User: The target is a ferredoxin from Gammaproteobacteria: MAEFYVEINAQANGDHLVHNAACSLLPAKDGIRYLGSIASCASAVKKAAESFRQVNGCPQCATSCHIA

The starting design is an antibody Fv, numbered sequentially along each chain: VH: EVQLVESGGGLVQPDGSLRLSCAVSGYSITTDYNMNWIRQTPGKGLEWVASVYDGDETYYNPSVKGRITISRDGSKNTFYLQMNSLRAEDTAVYYCAKLRVGRSLFFFDVWGQGTLVTVSS VL: DIQLTQSPSSLSASVGDRVTITCRASKSVSKIYVNYLNWYQQKPGRAPKLLIYAASRLQSGVPSRFSGSGSGTDFTLTISSLQPEDFATYYCQQSDIEPWTFGQGTKVEIK

Predicted complex (target, then binder):
Amino acid sequence: MAEFYVEINAQANGDHLVHNAACSLLPAKDGIRYLGSIASCASAVKKAAESFRQVNGCPQCATSCHIA
Amino acid sequence: EVQLVESGGGLVQPDGSLRLSCAVSGYSITTDYNMNWIRQTPGKGLEWVASVYDGDETYYNPSVKGRITISRDGSKNTFYLQMNSLRAEDTAVYYCAKLRVGRSLFFFDVWGQGTLVTVSS
Amino acid sequence: DIQLTQSPSSLSASVGDRVTITCRASKSVSKIYVNYLNWYQQKPGRAPKLLIYAASRLQSGVPSRFSGSGSGTDFTLTISSLQPEDFATYYCQQSDIEPWTFGQGTKVEIK
Repeated sequence: MAEFYVEINAQANGDHLVHNAACSLLPAKDGIRYLGSIASCASAVKKAAESFRQVNGCPQCATSCHIA
Repeated sequence: EVQLVESGGGLVQPDGSLRLSCAVSGYSITTDYNMNWIRQTPGKGLEWVASVYDGDETYYNPSVKGRITISRDGSKNTFYLQMNSLRAEDTAVYYCAKLRVGRSLFFFDVWGQGTLVTVSS
Repeated sequence: DIQLTQSPSSLSASVGDRVTITCRASKSVSKIYVNYLNWYQQKPGRAPKLLIYAASRLQSGVPSRFSGSGSGTDFTLTISSLQPEDFATYYCQQSDIEPWTFGQGTKVEIK
């Protein structure tokens, strides 16, 4: 289980990135939304997709769930 | 081009063990940990077995938990499925497959050709 | 777990026929933005190949005679004009809730 967050603001390409709590690229607290204690980045990205139309995994901390 | 090649299948007696390999070409598994094992039988059809993700996070179908372990070796660019205490119901063709995730994509897009495991009854 | 039930389990058809296969999920696999239902084609001795994702989106390289529709618990794969290379087994698969599950398959055979 890991703690996951999604960026509230989209990247330039429209992606709202999903990060684990340990990610060095994790933005400040006011720019992220807590997703929960979740078993996989796949489940975390899916949960974030309940709130945002375009969601992707962080290319650093969720590479298995990232599409370039 | 990404390619996956399974090996290590064969005939095994009940309660025996096998290790399956999934050799990866087209990318380094040290940069993308994602791999899944899916098996297929005439009786149960296609069944997801195990997954590995970033940080070697592993997940197992409850039907195999405790008997099967997924792992990887970056120096050989290969994922493994260690299968112990094998039962007749484990007889299947085993595929490795890469799950594509992100931007509303959640599907298995690259599959190996499979390796047959037969557990004698 | 989400159980997927396909109908029919098998069918016989001729080249040129319109073929419709259904998939019913035991729980909704639809979310606000995405239907988590995929369709695969499998030929004997081969691994499954993705045809349709998100219920209705055609995978790159898949002929336009394949289409998908549905939401909630009821989904349909349609082949508008069956071709010789389409005789195969078709599976639906849900990616909403782990464990990922597949339908039992629908075998499409030559009449």

How does it sit?

Advisor: Heavy CDR3 spans the target's Ala42–Lys46 helical face, Asp15, Val55 and Ile67. Heavy CDR1 and CDR2 meet target Thr63 and Ser64, with CDR2 also covering Ala39 and Ser40. The light chain touches target Lys46, Phe52 and Arg53. All structures and outcomes here are model predictions, so experiments might disagree.

User: The first round puts serine in place of heavy Leu105, valine in place of heavy Phe106 and histidine in place of light Tyr33. The originals touch target Ile67, the helix, and Phe52 and Arg53, respectively. Does this weaken binding?

Advisor: Yes, predicted binding weakens, and no reliable pose emerges. Smaller side chains probably sacrifice packing, though no single change can be blamed.

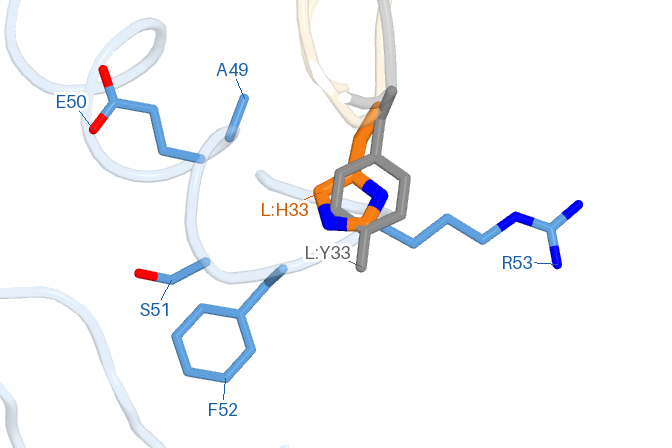
Histidine replaces light Tyr33 near target Phe52 and Arg53, with the old side chain gray, the new orange and the target blue. Dashes in these pictures mark polar contacts in a single prediction; the text goes by what most predictions agree on, which may be fewer bonds.

User: Take phenylalanine in place of heavy Glu57, which grazes target Met1 and Ala39. Where does it land relative to the running best?

Advisor: Above it in predicted binding, so it is kept. The ring rests on target Met1 and Ala2, nonpolar neighbours that plausibly suit it better than a carboxylate.

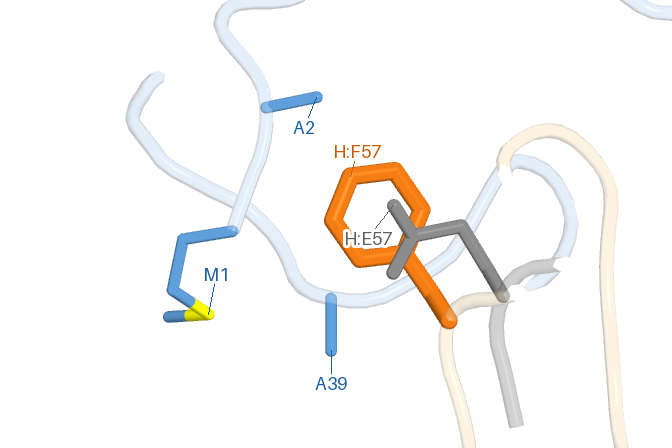
Phenylalanine replaces heavy Glu57 near target Met1, Ala2 and Ala39.

User: Next come threonines in place of heavy Asp54 and Val101, and isoleucine in place of light Tyr36. The aspartate hydrogen-bonds to target Thr63 and Ser64, the valine touches Ala42, Val45 and Cys65, and the tyrosine meets Lys46. Is affinity better?

Advisor: No, predicted affinity is far poorer, without a dependable pose. A hydroxyl at heavy 101 may suit its nonpolar surroundings badly, but the effects are inseparable.

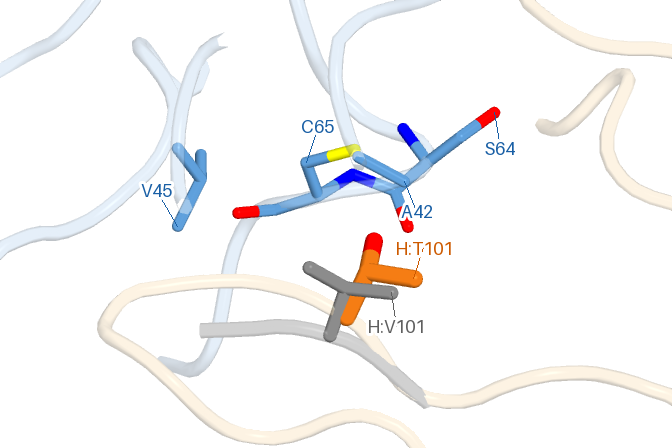
Threonine replaces heavy Val101, overlaid on the earlier pose near target Ala42, Val45 and Cys65.

User: Asparagine in place of heavy Tyr53, which lies against target Ser40 and Ala42, would impair recognition. True?

Advisor: Not true; predicted recognition stays steady. Asparagine retains the Ser40 contact, suggesting the ring is dispensable. The running best keeps tyrosine.

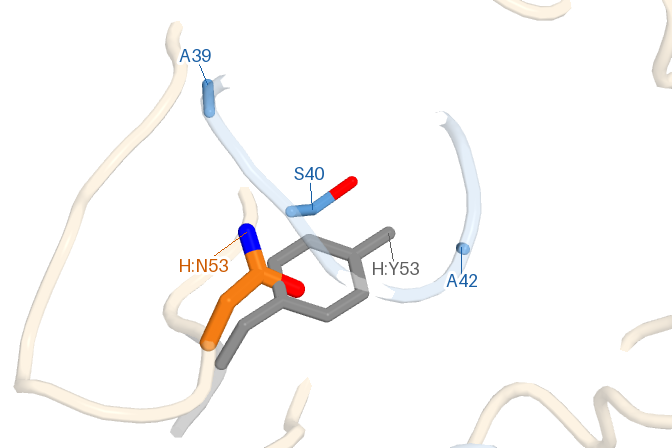
Asparagine replaces heavy Tyr53 near target Ser40 and Ala42.

User: Rank glutamate in place of heavy Leu99, which only brushes target Ser64, against the running best.

Advisor: The running best is predicted to bind far more strongly, and the variant has no trustworthy pose. So marginal a contact does not explain this; perhaps the charge disturbs the base of heavy CDR3.

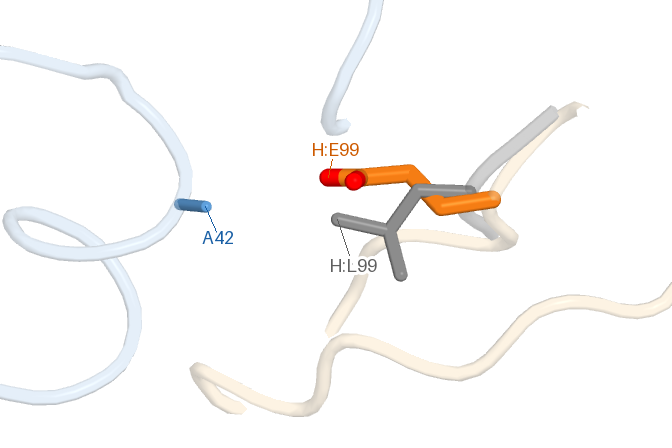
Glutamate replaces heavy Leu99, overlaid on the earlier pose near target Ala42.

User: Would you expect glutamine in place of heavy Asp32, which hydrogen-bonds to target Ser64, to destabilise the complex?

Advisor: No, the complex is predicted to be stabilised, and the change carries forward. Glutamine hardly touches the target, but heavy Tyr33 and Asn34 gain hydrogen bonds to target Ser64, so the benefit may come through its neighbours.

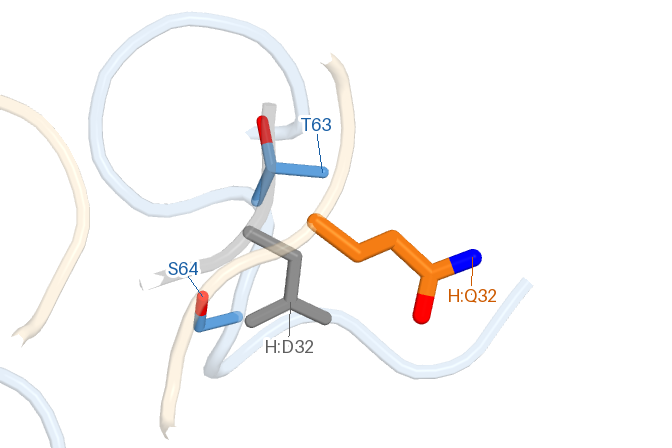
Glutamine replaces heavy Asp32 near target Thr63 and Ser64.

User: Now take leucine in place of heavy Phe57, phenylalanine in place of heavy Arg103 and isoleucine in place of light Tyr36. The originals respectively touch target Ala2, form a salt bridge with Asp15 and meet Lys46. Does this weaken binding?

Advisor: Yes, greatly, in the prediction. The pose shifts, and the salt bridge, light 36's contact and heavy CDR1's bonds to target Ser64 disappear. Heavy Phe103 lies against target Asp15, Gln54 and Ile67 but cannot pair charges. Any of these losses could contribute.

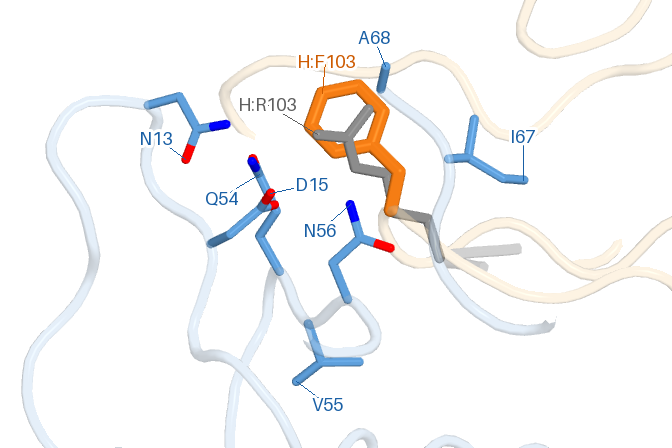
Phenylalanine replaces heavy Arg103 near target Asp15, Gln54 and Ile67.

User: Besides its salt bridge, heavy Arg103 touches target Asn56 and bonds backbone to backbone with Val55. Where does asparagine in its place land?

Advisor: Far below the running best in predicted binding. The backbone bond survives but the salt bridge goes, suggesting that charge matters here.

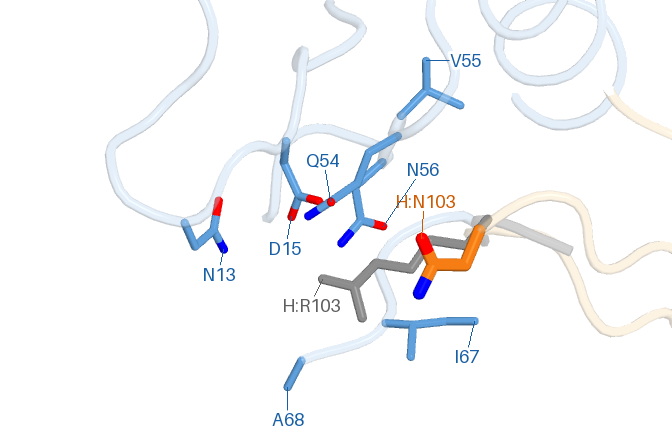
Asparagine replaces heavy Arg103 near target Asp15, Val55 and Asn56.

User: Does lysine in place of that same heavy Arg103 give better affinity?

Advisor: Yes, predicted affinity is better, and lysine is kept. It retains the salt bridge and Val55 bond and nestles against target Gln54 and Ile67. New backbone bonds join heavy Val101, Lys103 and Ser104 to target His66, Asn56 and Val55, respectively. The slimmer cation may let the loop settle closer.

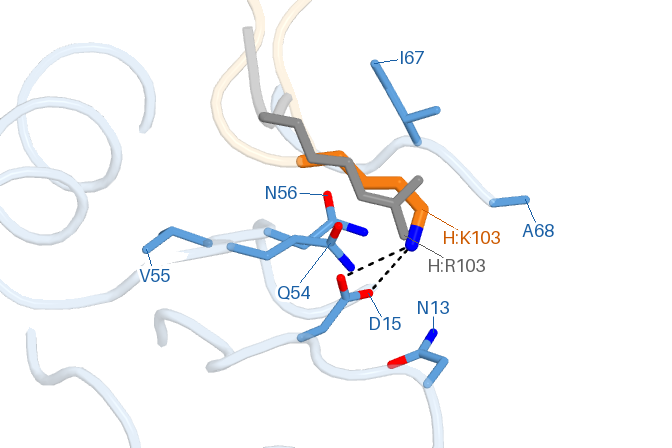
Lysine replaces heavy Arg103 near target Asp15, Gln54, Val55 and Ile67.

User: Phenylalanine in place of heavy Asn34, which hydrogen-bonds to target Ser64's backbone, would impair recognition. True?

Advisor: True, predicted recognition is badly impaired. The ring touches target Cys41, Ala42, Ser64 and Cys65, but heavy 34 and Asp54 both lose hydrogen bonds to Ser64. Added bulk apparently cannot make up for them.

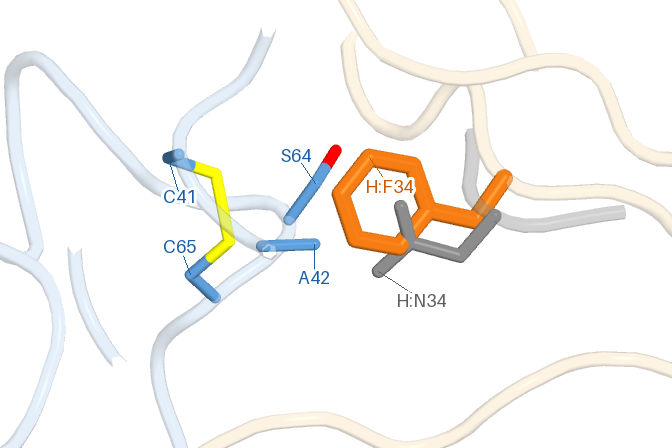
Phenylalanine replaces heavy Asn34 near target Cys41, Ala42, Ser64 and Cys65.

User: Consider glycine in place of heavy Lys103, aspartate in place of heavy Leu105 and tryptophan in place of heavy Phe106. The lysine pairs with target Asp15, the leucine lacks a consistent contact, and the phenylalanine covers the helix. Which binds more strongly, this or the running best?

Advisor: The running best, by a wide predicted margin; the variant finds no convincing pose. Losing the cation is a plausible cause, though the other changes may contribute.

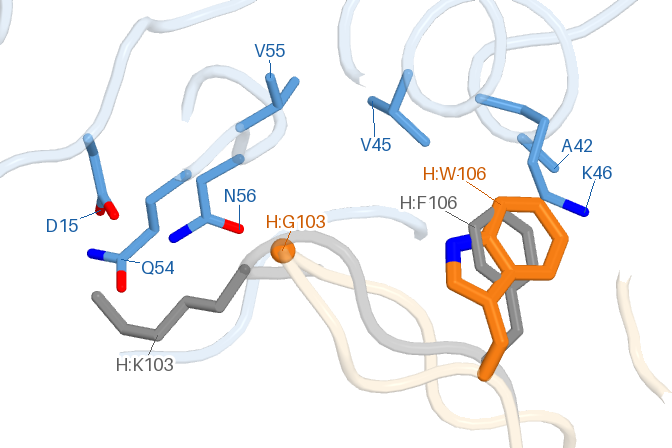
Glycine and tryptophan replace heavy Lys103 and Phe106, overlaid on the earlier pose near target Asp15, Val45 and Lys46.

User: Would you expect glutamine in place of heavy Leu105, with no lasting target contact, to destabilise the complex?

Advisor: Yes, it is predicted to be destabilised. Glutamine reaches target Ile67, but the loop loses backbone bonds to target Val55, Asn56 and His66. Leucine may help hold the loop's shape.

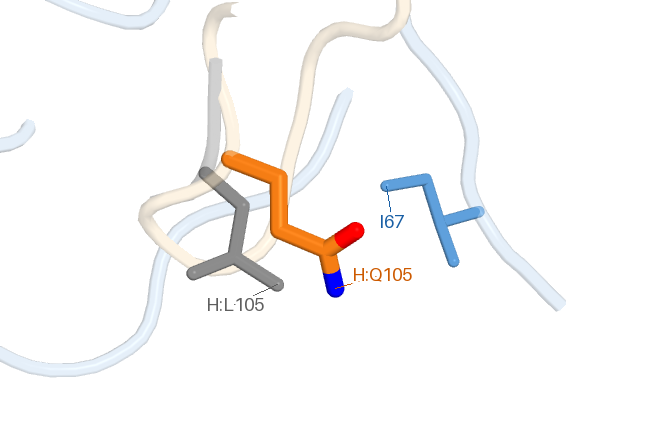
Glutamine replaces heavy Leu105 near target Ile67.

User: Next are serine in place of heavy Thr31, aspartate in place of heavy Tyr59 and phenylalanine in place of light Tyr36. The threonine skims target Thr63 and Ser64, the heavy tyrosine skims Ala39, and the light one meets Lys46. Does this weaken binding?

Advisor: No, predicted binding strengthens, and all three carry forward. Heavy Ser31 remains peripheral, heavy Asp59 makes no regular contact, and light Phe36 still meets target Lys46. Heavy Asp54 trades its bond to target Ser64 for one to Cys41's backbone. That rearrangement may help, but no change can be credited alone.

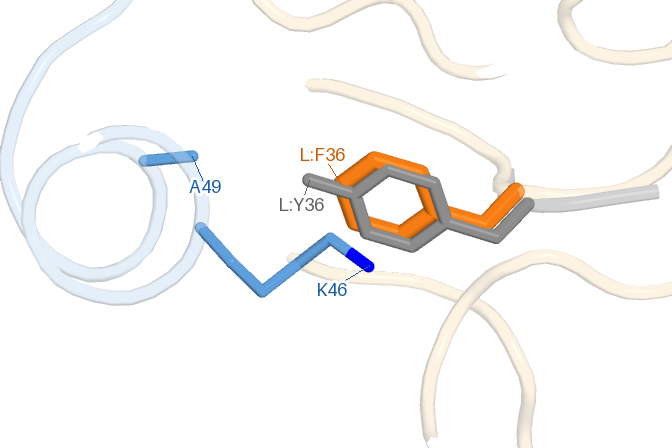
Phenylalanine replaces light Tyr36 near target Lys46 and Ala49.

User: Where does glutamate in place of heavy Phe57, now resting on target Ala39, land?

Advisor: Far below the running best in predicted binding. Glutamate still touches Ala39, but heavy Tyr33 and Asp54 lose their bonds to target Ser64 and Cys41. The ring may help position nearby loops.

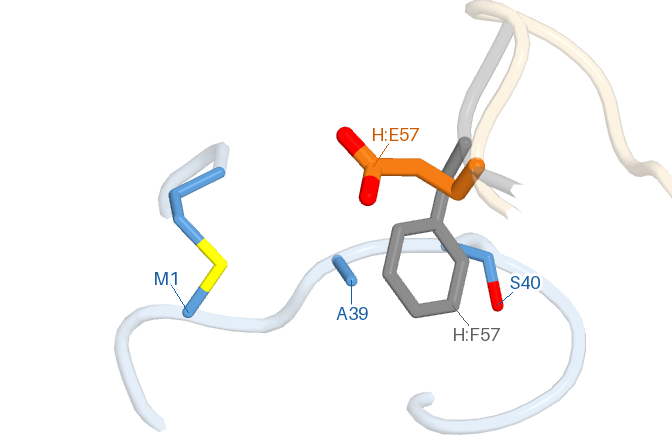
Glutamate replaces heavy Phe57 near target Met1, Ala39 and Ser40.

User: Does serine in place of heavy Lys103, the partner of target Asp15, give better affinity?

Advisor: No, predicted affinity is far poorer, and the pose becomes uncertain. Like asparagine, serine lacks the reach and charge this site appears to need.

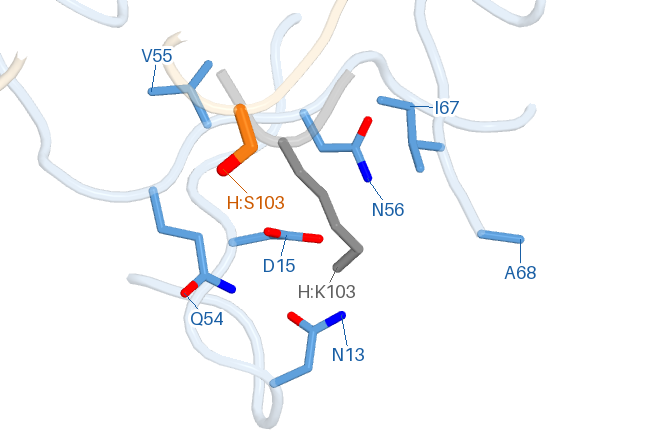
Serine replaces heavy Lys103 near target Asp15, Gln54 and Val55.

User: Serine in place of heavy Tyr33, whose backbone bonds to target Ser64, would impair recognition. True?

Advisor: Not true; predicted recognition holds steady. The bond persists, presumably because it needs no ring. The running best keeps tyrosine.

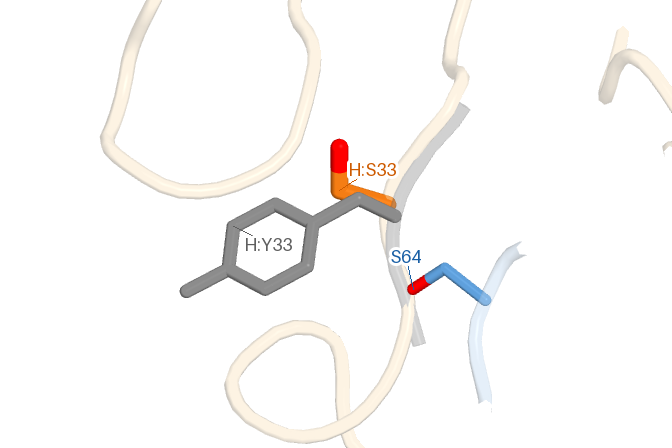
Serine replaces heavy Tyr33 near target Ser64.

User: Which design is best overall?

Advisor: The one with heavy Ser31, Gln32, Phe57, Asp59 and Lys103 plus light Phe36. It has a confidently modelled interface and far better predicted binding than the start: VH: EVQLVESGGGLVQPDGSLRLSCAVSGYSITSQYNMNWIRQTPGKGLEWVASVYDGDFTDYNPSVKGRITISRDGSKNTFYLQMNSLRAEDTAVYYCAKLRVGKSLFFFDVWGQGTLVTVSS VL: DIQLTQSPSSLSASVGDRVTITCRASKSVSKIYVNFLNWYQQKPGRAPKLLIYAASRLQSGVPSRFSGSGSGTDFTLTISSLQPEDFATYYCQQSDIEPWTFGQGTKVEIK

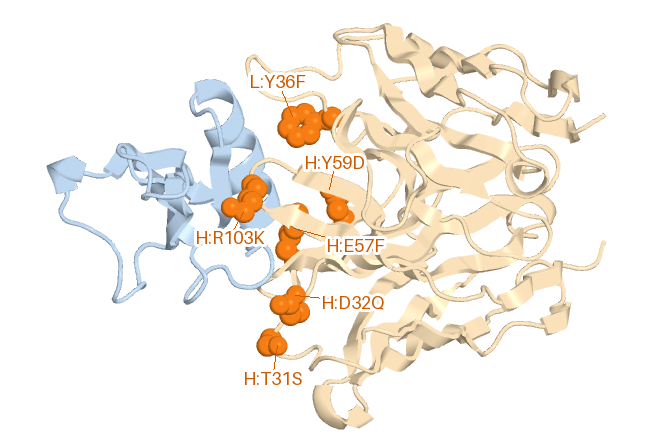
The final complex shows the target pale blue, the binder pale orange and the changed side chains as orange spheres.

User: What does this target want from a binder?

Advisor: The predictions favor a cation at heavy 103 facing target Asp15, with lysine ahead of arginine, in a loop that bonds to the backbones of target Val55 and His66. They favor a small polar residue at heavy 34 for target Ser64, and phenylalanine over glutamate at heavy 57. Nonpolar heavy Val101 and Phe106 and a ring at light 36 cover the target helix, though these are changed only in combinations. The rings at heavy 33 and 53 look optional. The predictions argue against a neutral residue at heavy 103, bulk at heavy 34, an acid at heavy 99 and polar replacements for heavy Leu105.